# Side-chain changes at the interface of a minibinder with octanoyltransferase

An arginine near the start of a helix marks the site studied here on octanoyltransferase from Pseudomonadota. Two valines share that helix, and the site extends across arginine-bearing strands and several loops.

Target sequence: MARQQSFTAARTPATRDELWWLEHDPVFTLGQAGRAEHILAPGDIPVLQSDRGGQVTYHGPGQLVGYLLLDVRRLGIGVRALVSAIENAVIHVLGDWGLEASARTDAPGVYVDGAKIAALGLRVRRGCSYHGLALNVNMDLEPFARINPCGMAGLAVTQLADLGAPTDMALIRPALTAALARELGYPT

Starting minibinder, 93 residues: GIEEAVEFLKKVLSKYDPKDGKVRITKDEAKRLIRVAEDYVKEAKKNGADDAEDHEYALESLYRQYKRNEIEAEDGIYKVDDNVVLFFLLNFQ

Computed backbone of the complex, before any changes:
């Protein structure tokens, strides 16, 4: 988190866009609008305050987190186009694996049969983005039942493993990287 | 509260037209959108958010769009750039 803020604050017009792939140890994060009461029973999972927008969410092993550190002004696109490009990249990769996924205009993210498989959490500061996406690959989903984001109980989540899709991160990362590059107009 | 603000922002975003990238809302909805954004910016500044200036910039964009619609709106329909509405939703999500 602090590394993303430092990178973004230090950007110049010559600074290259970057994509960071990672996984987290189990953690609940509270966004700027997050309230501790939305975590019903954290157990041994730590709760951290984050500078991202939004409420509470969960990260853990088997969730592929992608941080998109982009100069959005240089790309010449707005927030909707950025969100749509990320959603479309995920949808296309899932489609190559036989999954029919979709996006919603009022709830950024990627959904399969109404269950969220990828979350989007972006910040744009002075025309440069940070944070990005979290794709559920093959993780313990139970911690999602311990949170009630926006007071809306019952949001279903799913993951690639539960849908019979590939779960190898070494296969998934290059596929998503290529799809993101195509959607955002980077050379491939 | 924040739940009501999120539900309202989602309602506004459901009126998105991909043809021109605008949401089409009433004047009263546009006023409420500004009020939601103002409350968010006020809370972000109170909590010492390090990107409060970005939120203020987005709020100023809403003010400019509202003033433009006061002149240009037809049939009482205000056109507001989806980008700014989505910006605030992402910060609540």
């Amino acid at each position: 988190m602090a590394r993303q803020q430092s990178f973004t604050a230090a950007r110049t017009p010559a600074t290259r866009d970057e994509l960071w792939w990672l996984e987290h140890d189990p953690v609940f994060t509270l966004g700027q609008a997050g309230r501790a009461e939305h975590i019903l029973a954290p157990g041994d999972i730590p709760v951290l305050q984050s500078d991202r927008g939004g409420q509470v969410t969960y990260h853990g092993p088997g969730q592929l987190v992608g941080y998109l550190l982009l100069d959005v002004r240089r790309l010449g696109i707005g927030v909707r186009a950025l969100v749509s490009a990320i959603e479309n990249a995920v949808i296309h990769v899932l489609g190559d694996w036989g999954l029919e996924a979709s996006a919603r205009t009022d709830a950024p993210g990627v959904y399969v049969d109404g269950a969220k498989i990828a979350a989007l959490g972006l910040r744009v500061r002075r025309g440069c983005s940070y944070h990005g996406l979290a794709l559920n690959v093959n993780m313990d989903l139970e911690p999602f039942a311990r949170i009630n984001p926006c007071g809306m109980a019952g949001l279903a989540v799913t993951q690639l493993a539960d849908l019979g899709a590939p779960t190898d991160m070494a296969l998934i990362r290059p596929a998503l990287t290529a799809a993101l590059a195509r959607e955002l107009g980077y050379p491939t | 509260g924040i739940e009501e603000a999120v539900e309202f922002l989602k309602k506004v975003l459901s009126k998105y037209d991909p043809k021109d990238g605008k949401v089409r809302i009433t004047k009263d909805e546009a006023k409420r959108l500004i009020r939601v954004a103002e409350d968010y910016v006020k809370e972000a500044k109170k909590n010492g958010a390090d990107d409060a200036e970005d939120h203020e910039y987005a709020l100023e964009s809403l003010y400019r769009q509202y003033k433009r619609n006061e002149i240009e709106a037809e049939d009482g329909i205000y056109k507001v750039d989806d980008n700014v509405v989505l910006f605030f939703l992402l910060n609540f999500q």

In the starting model, this arginine, target R80, formed a salt bridge with binder D82 and lay against binder Y16 and L86. The binder's first helix met the target loops carrying A33, D106 and C150, while its acidic stretch from D51 to D54 faced target R123, R125 and R126.

All structures were predicted, and every outcome was scored by a computational model rather than measured. Each design was compared with its parent, the best design up to that point.

## 1. F92T

F92T was level with the parent by the score. In the binder's fourth helix, F92 had only grazed target A33, G54 and Q55, and threonine was similarly marginal beside Q32 and G53. Binder N91 gained packing against target V124, while binder K10 lost its contact with target D106. The aromatic ring apparently contributed little, and the parent was kept.

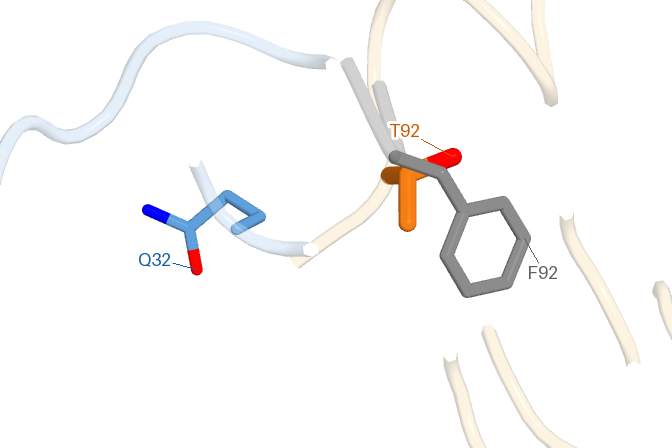
F92T beside target Q32, with the old binder laid onto the new pose, the old side chain gray, the new one orange and target residues blue. Here and below, any dashes link polar atoms that lie close in one sampled model; the description keeps to bonds found in a majority of the models.

## 2. Y16A+H55S

Y16A+H55S proved inferior by the score. The binder's loop residue Y16 had rested against target R80, whereas H55, in its third helix, had only brushed target R123. The variant could not be placed reliably. Removing a ring that could lie along the arginine was the likelier cause, although the changes were not separated.

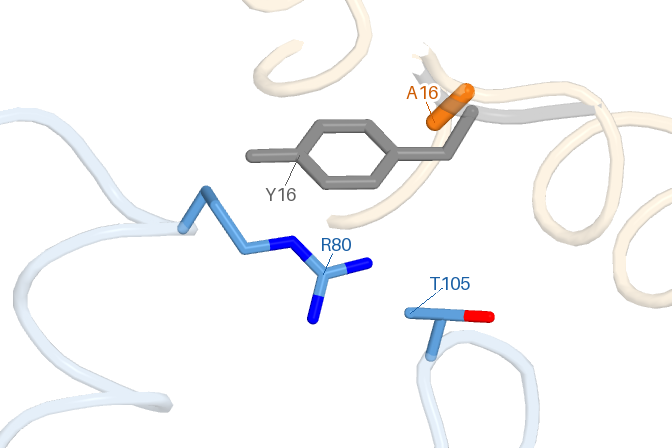
Y16A with target R80 and T105.

## 3. I2T

With I2T, the score was essentially unchanged. Threonine, at the start of the binder's first helix, lay against target A33 as isoleucine had, suggesting that either β-branched side chain suited this contact. Binder E3 gained a hydrogen bond to target H38 without evident benefit, and the change was not retained.

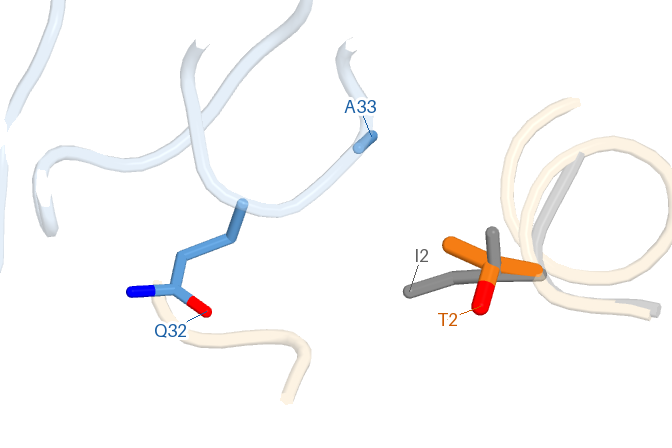
I2T with target Q32 and A33, the old binder laid onto the new pose.

## 4. D51Q+N91L

The score did not distinguish D51Q+N91L from the parent. In a binder loop, D51 had formed a salt bridge with target R123; glutamine instead hydrogen-bonded to target Q32 and, through its backbone, to R123. In the fourth helix, leucine lost the bond from N91 to target R123 but preserved the backbone pairing with target G54. Binder L90 gained a backbone bond to G54 and packing against target V83, which may have offset the losses. The parent stayed.

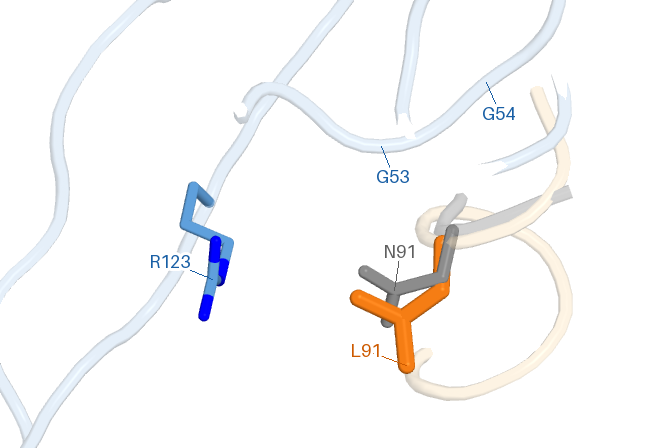
N91L with target G53, G54 and R123.

## 5. K10R+Y16A

By the score, K10R+Y16A was inferior. K10, in the binder's first helix, had lain against target D106, and Y16 against target R80, but the variant had no dependable orientation. Arginine preserved the positive charge, and Y16A had now appeared in two inferior designs, so suspicion fell on the loss of tyrosine.

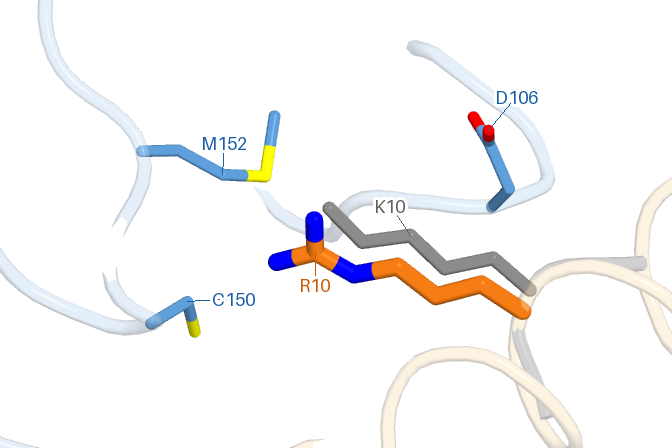
K10R with target D106, C150 and M152.

## 6. K10H

K10H scored about the same as the parent. Where lysine had rested against target D106, histidine hydrogen-bonded to that residue's backbone and contacted target A107. This target loop thus seemed to accept a shorter, largely neutral hydrogen-bonding side chain. The change was not carried forward.

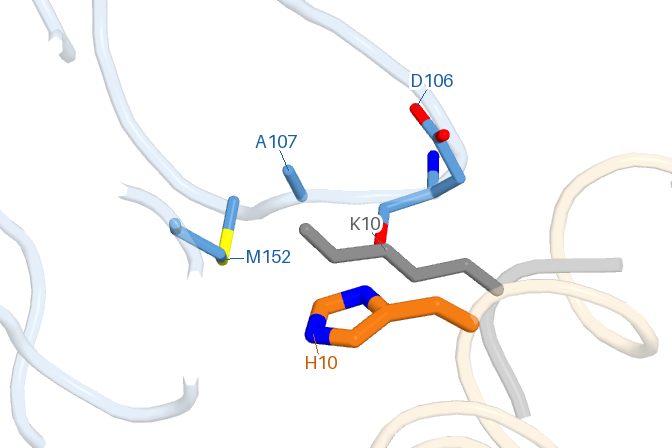
K10H with target D106, A107 and M152.

## 7. D82P+L90E

The design carrying D82P+L90E was inferior by the score. Both changes fell in the binder's fourth helix, where D82 had paired with target R80 and L90 had lain against target P108. No reliable complex was predicted. Proline removed a complementary charge and constrained the backbone, while glutamate brought a charge to a largely nonpolar surface; either could have been responsible.

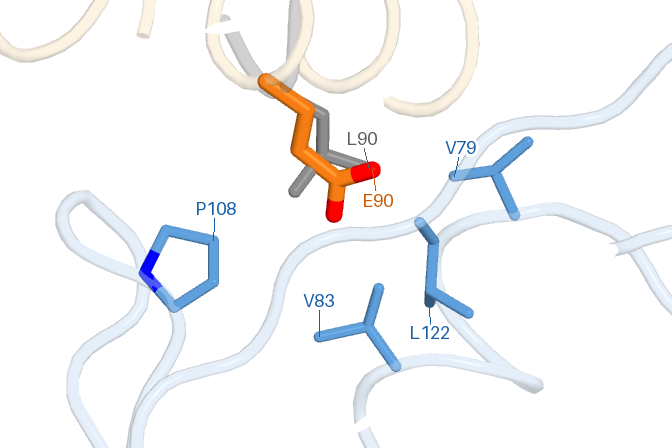
L90E with target V79, V83, P108 and L122, the variant laid onto the earlier design's pose.

## 8. V6I+A49P

V6I+A49P was neither superior nor inferior by the score. In the binder's first helix, the larger isoleucine contacted target Q55, whereas valine had met C150. Binder A49, in a loop, had skimmed target Q32, and proline there made no persistent contact. Both positions appeared to tolerate these changes, and the parent was retained.

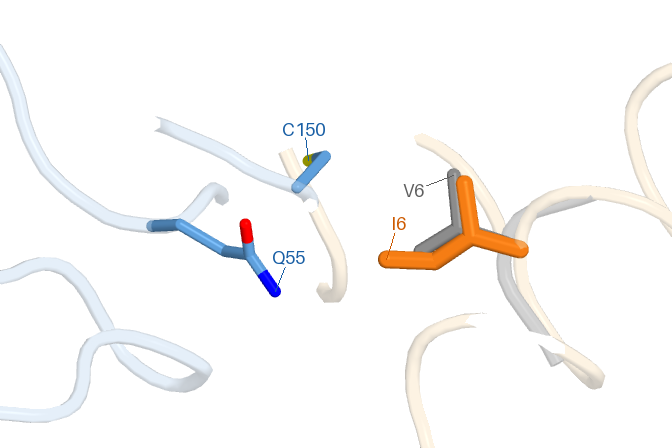
V6I with target Q55 and C150.

## 9. E53Q+L86D

E53Q+L86D came out inferior by the score. E53, in the binder's third helix, had formed a salt bridge with target R126, and L86, in the fourth, had nestled among target V79, R80 and V83. The variant's placement was uncertain. Burying a carboxylate against valines would probably be costly even beside an arginine, though neutralising E53 may also have mattered.

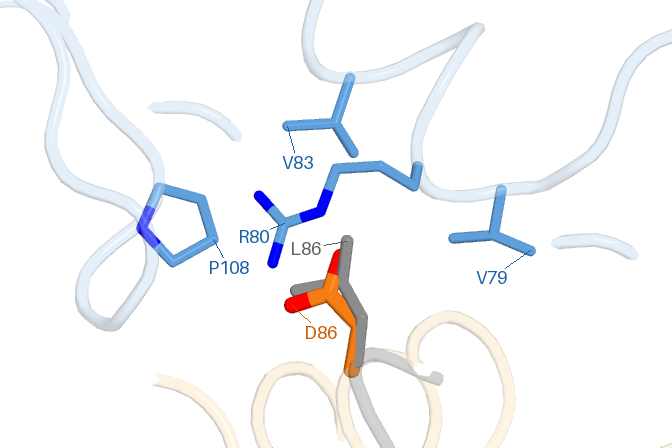
L86D with target V79, R80, V83 and P108, the variant laid onto the earlier design's pose.

## 10. D82N+N91G

Combining D82N+N91G gave a design inferior by the score. Asparagine removed the charge that binder D82 had offered target R80, and glycine removed the side chain through which binder N91 had reached target R123. The prediction was too uncertain to assign new contacts. As in design 7, the lost salt bridge was a plausible but unisolated cause.

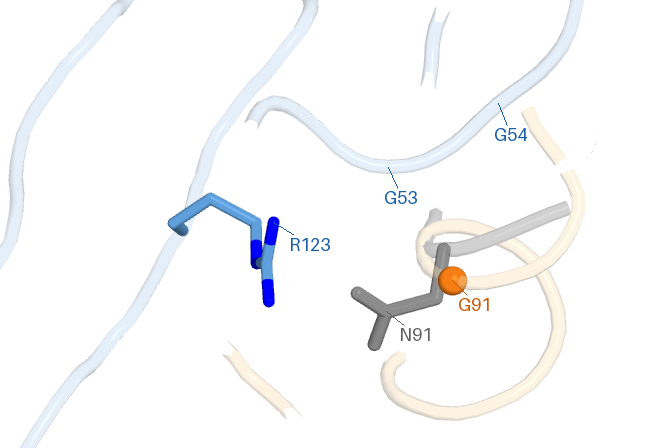
N91G with target G53, G54 and R123, the variant laid onto the earlier design's pose.

## 11. K10R+E43F

K10R+E43F was far superior by the score and became the parent. Binder R10 kept the packing against target D106 and added a hydrogen bond to its backbone, an interaction well suited to a guanidinium group. In the binder's second helix, E43 had made no lasting contact, and phenylalanine just reached target Q32. Elsewhere, binder L90 and F92 settled against target V83 and A33, respectively, and the backbone of binder Q93 bonded to target R52.

Neither change could be credited alone. The result did show that R10 could be accommodated, strengthening the inference against Y16A in design 5.

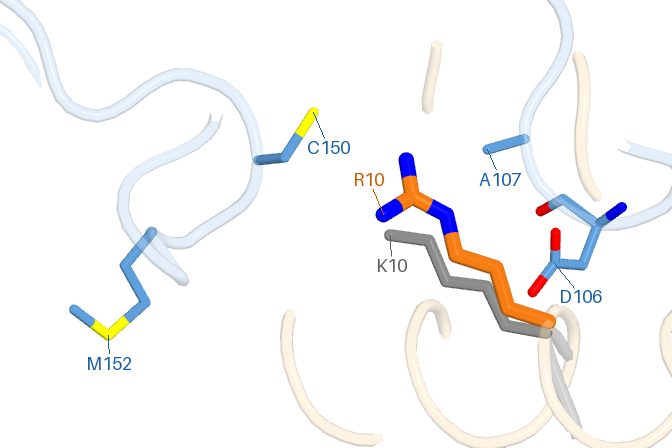
K10R with target D106, A107, C150 and M152.

## 12. N91G

N91G, on its own, was superior by the score and was carried forward. In this parent, binder N91 made only a backbone hydrogen bond with target G54, which glycine preserved. Binder F92 gained a backbone pairing with G54, the backbone of binder L13 bonded to target T105, and binder Y16 came to rest against target R80. Binder L90, F92 and Q93 lost interactions with target V83, A33 and P108, respectively.

Glycine's flexibility may have helped the end of the helix fit the target loop. Its effect here pointed to D82N as the liability in design 10, although the parents differed.

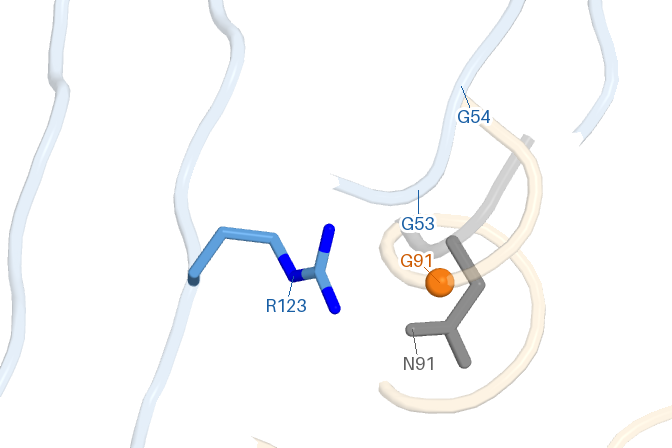
N91G with target G53, G54 and R123.

## 13. Y16H+A44L

Y16H+A44L was inferior to the parent by the score. Binder Y16 had spanned target R80 and T105, but histidine retained only T105, and binder L13 lost its bond to that threonine. In the second helix, leucine faintly contacted target Q32, where alanine had had no steady partner. New packing of binder L86 and L90 against target P108, and of L90 against target V83, did not compensate. Together with the Y16A designs, this suggested that tyrosine's reach to R80 mattered.

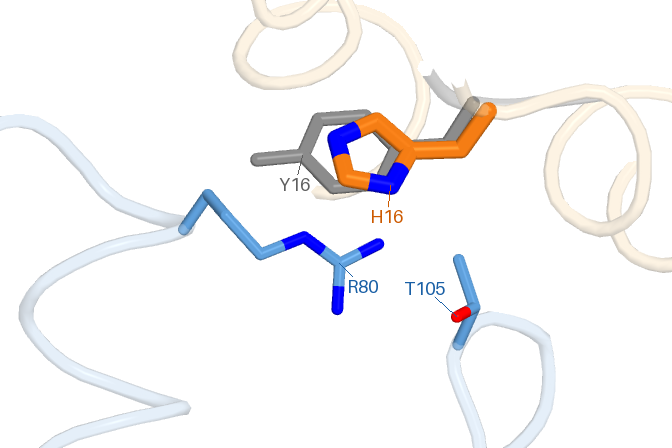
Y16H with target R80 and T105.

## 14. G91S+Q93E

For G91S+Q93E, the score was inferior. Serine kept the backbone pairing with target G54, but the binder's terminal residue, now glutamate, lost its own and lingered loosely near target R52 to Q55 and P108. The backbone of binder F92 switched from target G54 to Q55, binder L13 lost its bond to target T105, and binder L90 gained packing against target P108. Added terminal charge or reduced flexibility may have disturbed the fit along the loop.

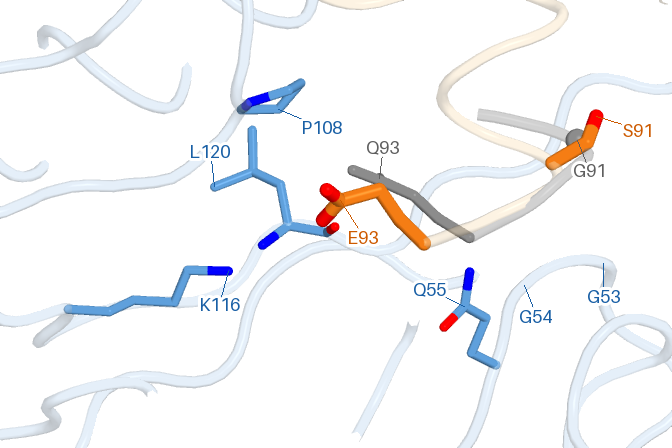
G91S+Q93E with target G53, G54, Q55, P108, K116 and L120.

## 15. R10L+L90M

R10L+L90M was far inferior by the score. Binder R10 had lain against target D106, while L90 had made only glancing contact with target V79, V83, P108 and L122. No trustworthy arrangement emerged for the variant. Unlike lysine, histidine or arginine, leucine offered the acidic loop neither charge nor a side-chain hydrogen bond. That seemed the likelier cause, but an effect of methionine could not be excluded.

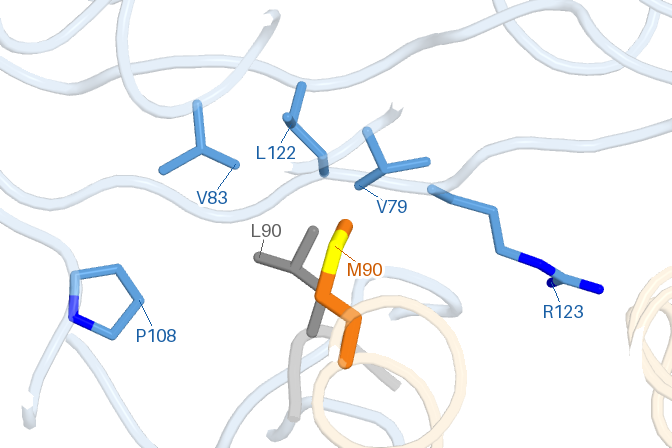
L90M with target V79, V83, P108, L122 and R123.

## 16. Y57E+F92M

Y57E+F92M was superior by the score, and both changes were kept. Position 57, in the binder's third helix, made no stable target contact as either residue. Binder F92 had formed backbone bonds with target G54 and Q55, whereas methionine only brushed these residues and A33. Binder D50 also lost a salt bridge with target R123. The contacts did not explain the improvement.

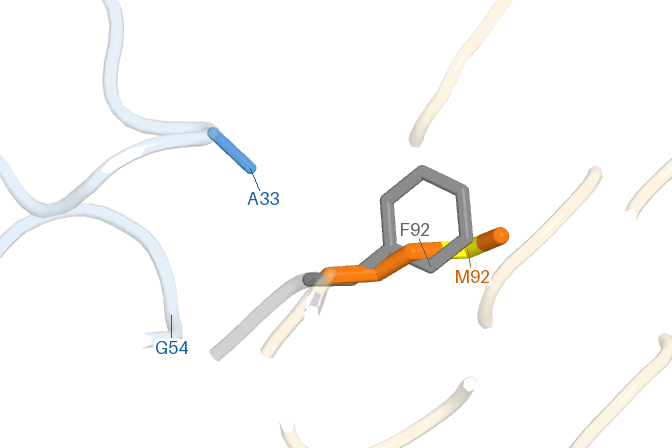
F92M with target A33 and G54.

## The best design and the target's preferences

Design 16 was the best overall. It carried K10R+E43F+Y57E+N91G+F92M, had a confidently predicted interface and was far superior to the start by the score.

Final sequence: GIEEAVEFLRKVLSKYDPKDGKVRITKDEAKRLIRVAEDYVKFAKKNGADDAEDHEEALESLYRQYKRNEIEAEDGIYKVDDNVVLFFLLGMQ

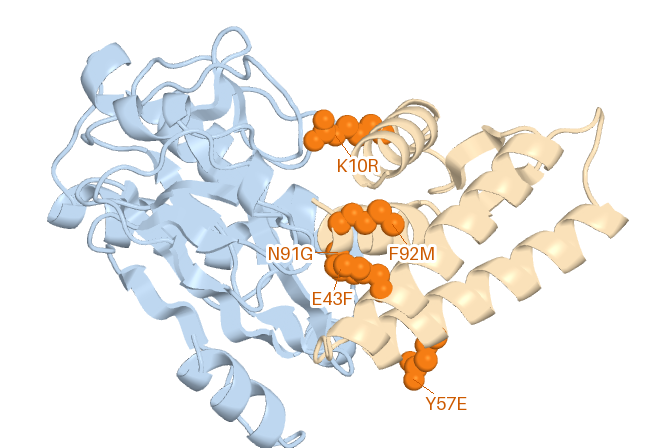
The whole final complex, with the target pale blue, the binder pale orange and side chains that differ from the start as orange spheres.

The predictions favored a binder that surrounded target R80 with an acid at position 82, a tyrosine at 16 and a leucine at 86. In the final model, binder N83 also bonded to the backbone of target V79 and R80, while binder F87 covered target V79 and V124 and binder L89 met target P108. Position 10 suited a hydrogen-bond donor facing target D106, with arginine scoring best when accompanied by F43, which finally lay against target Q32. The target's G54 and Q55 were engaged through the binder's backbone, with glycine preferred at 91 and glutamine retained at 93. Binder D50, D51 and D54 met the target's R123 to R126 segment, although the D51 salt bridge appeared replaceable.

The predictions disfavored designs that shrank Y16, neutralised D82, placed leucine at 10 or introduced acids at 86, 90 or 93. Each of these changes was tested with a partner, so the case for avoiding it remained an inference, best supported at positions 16 and 82.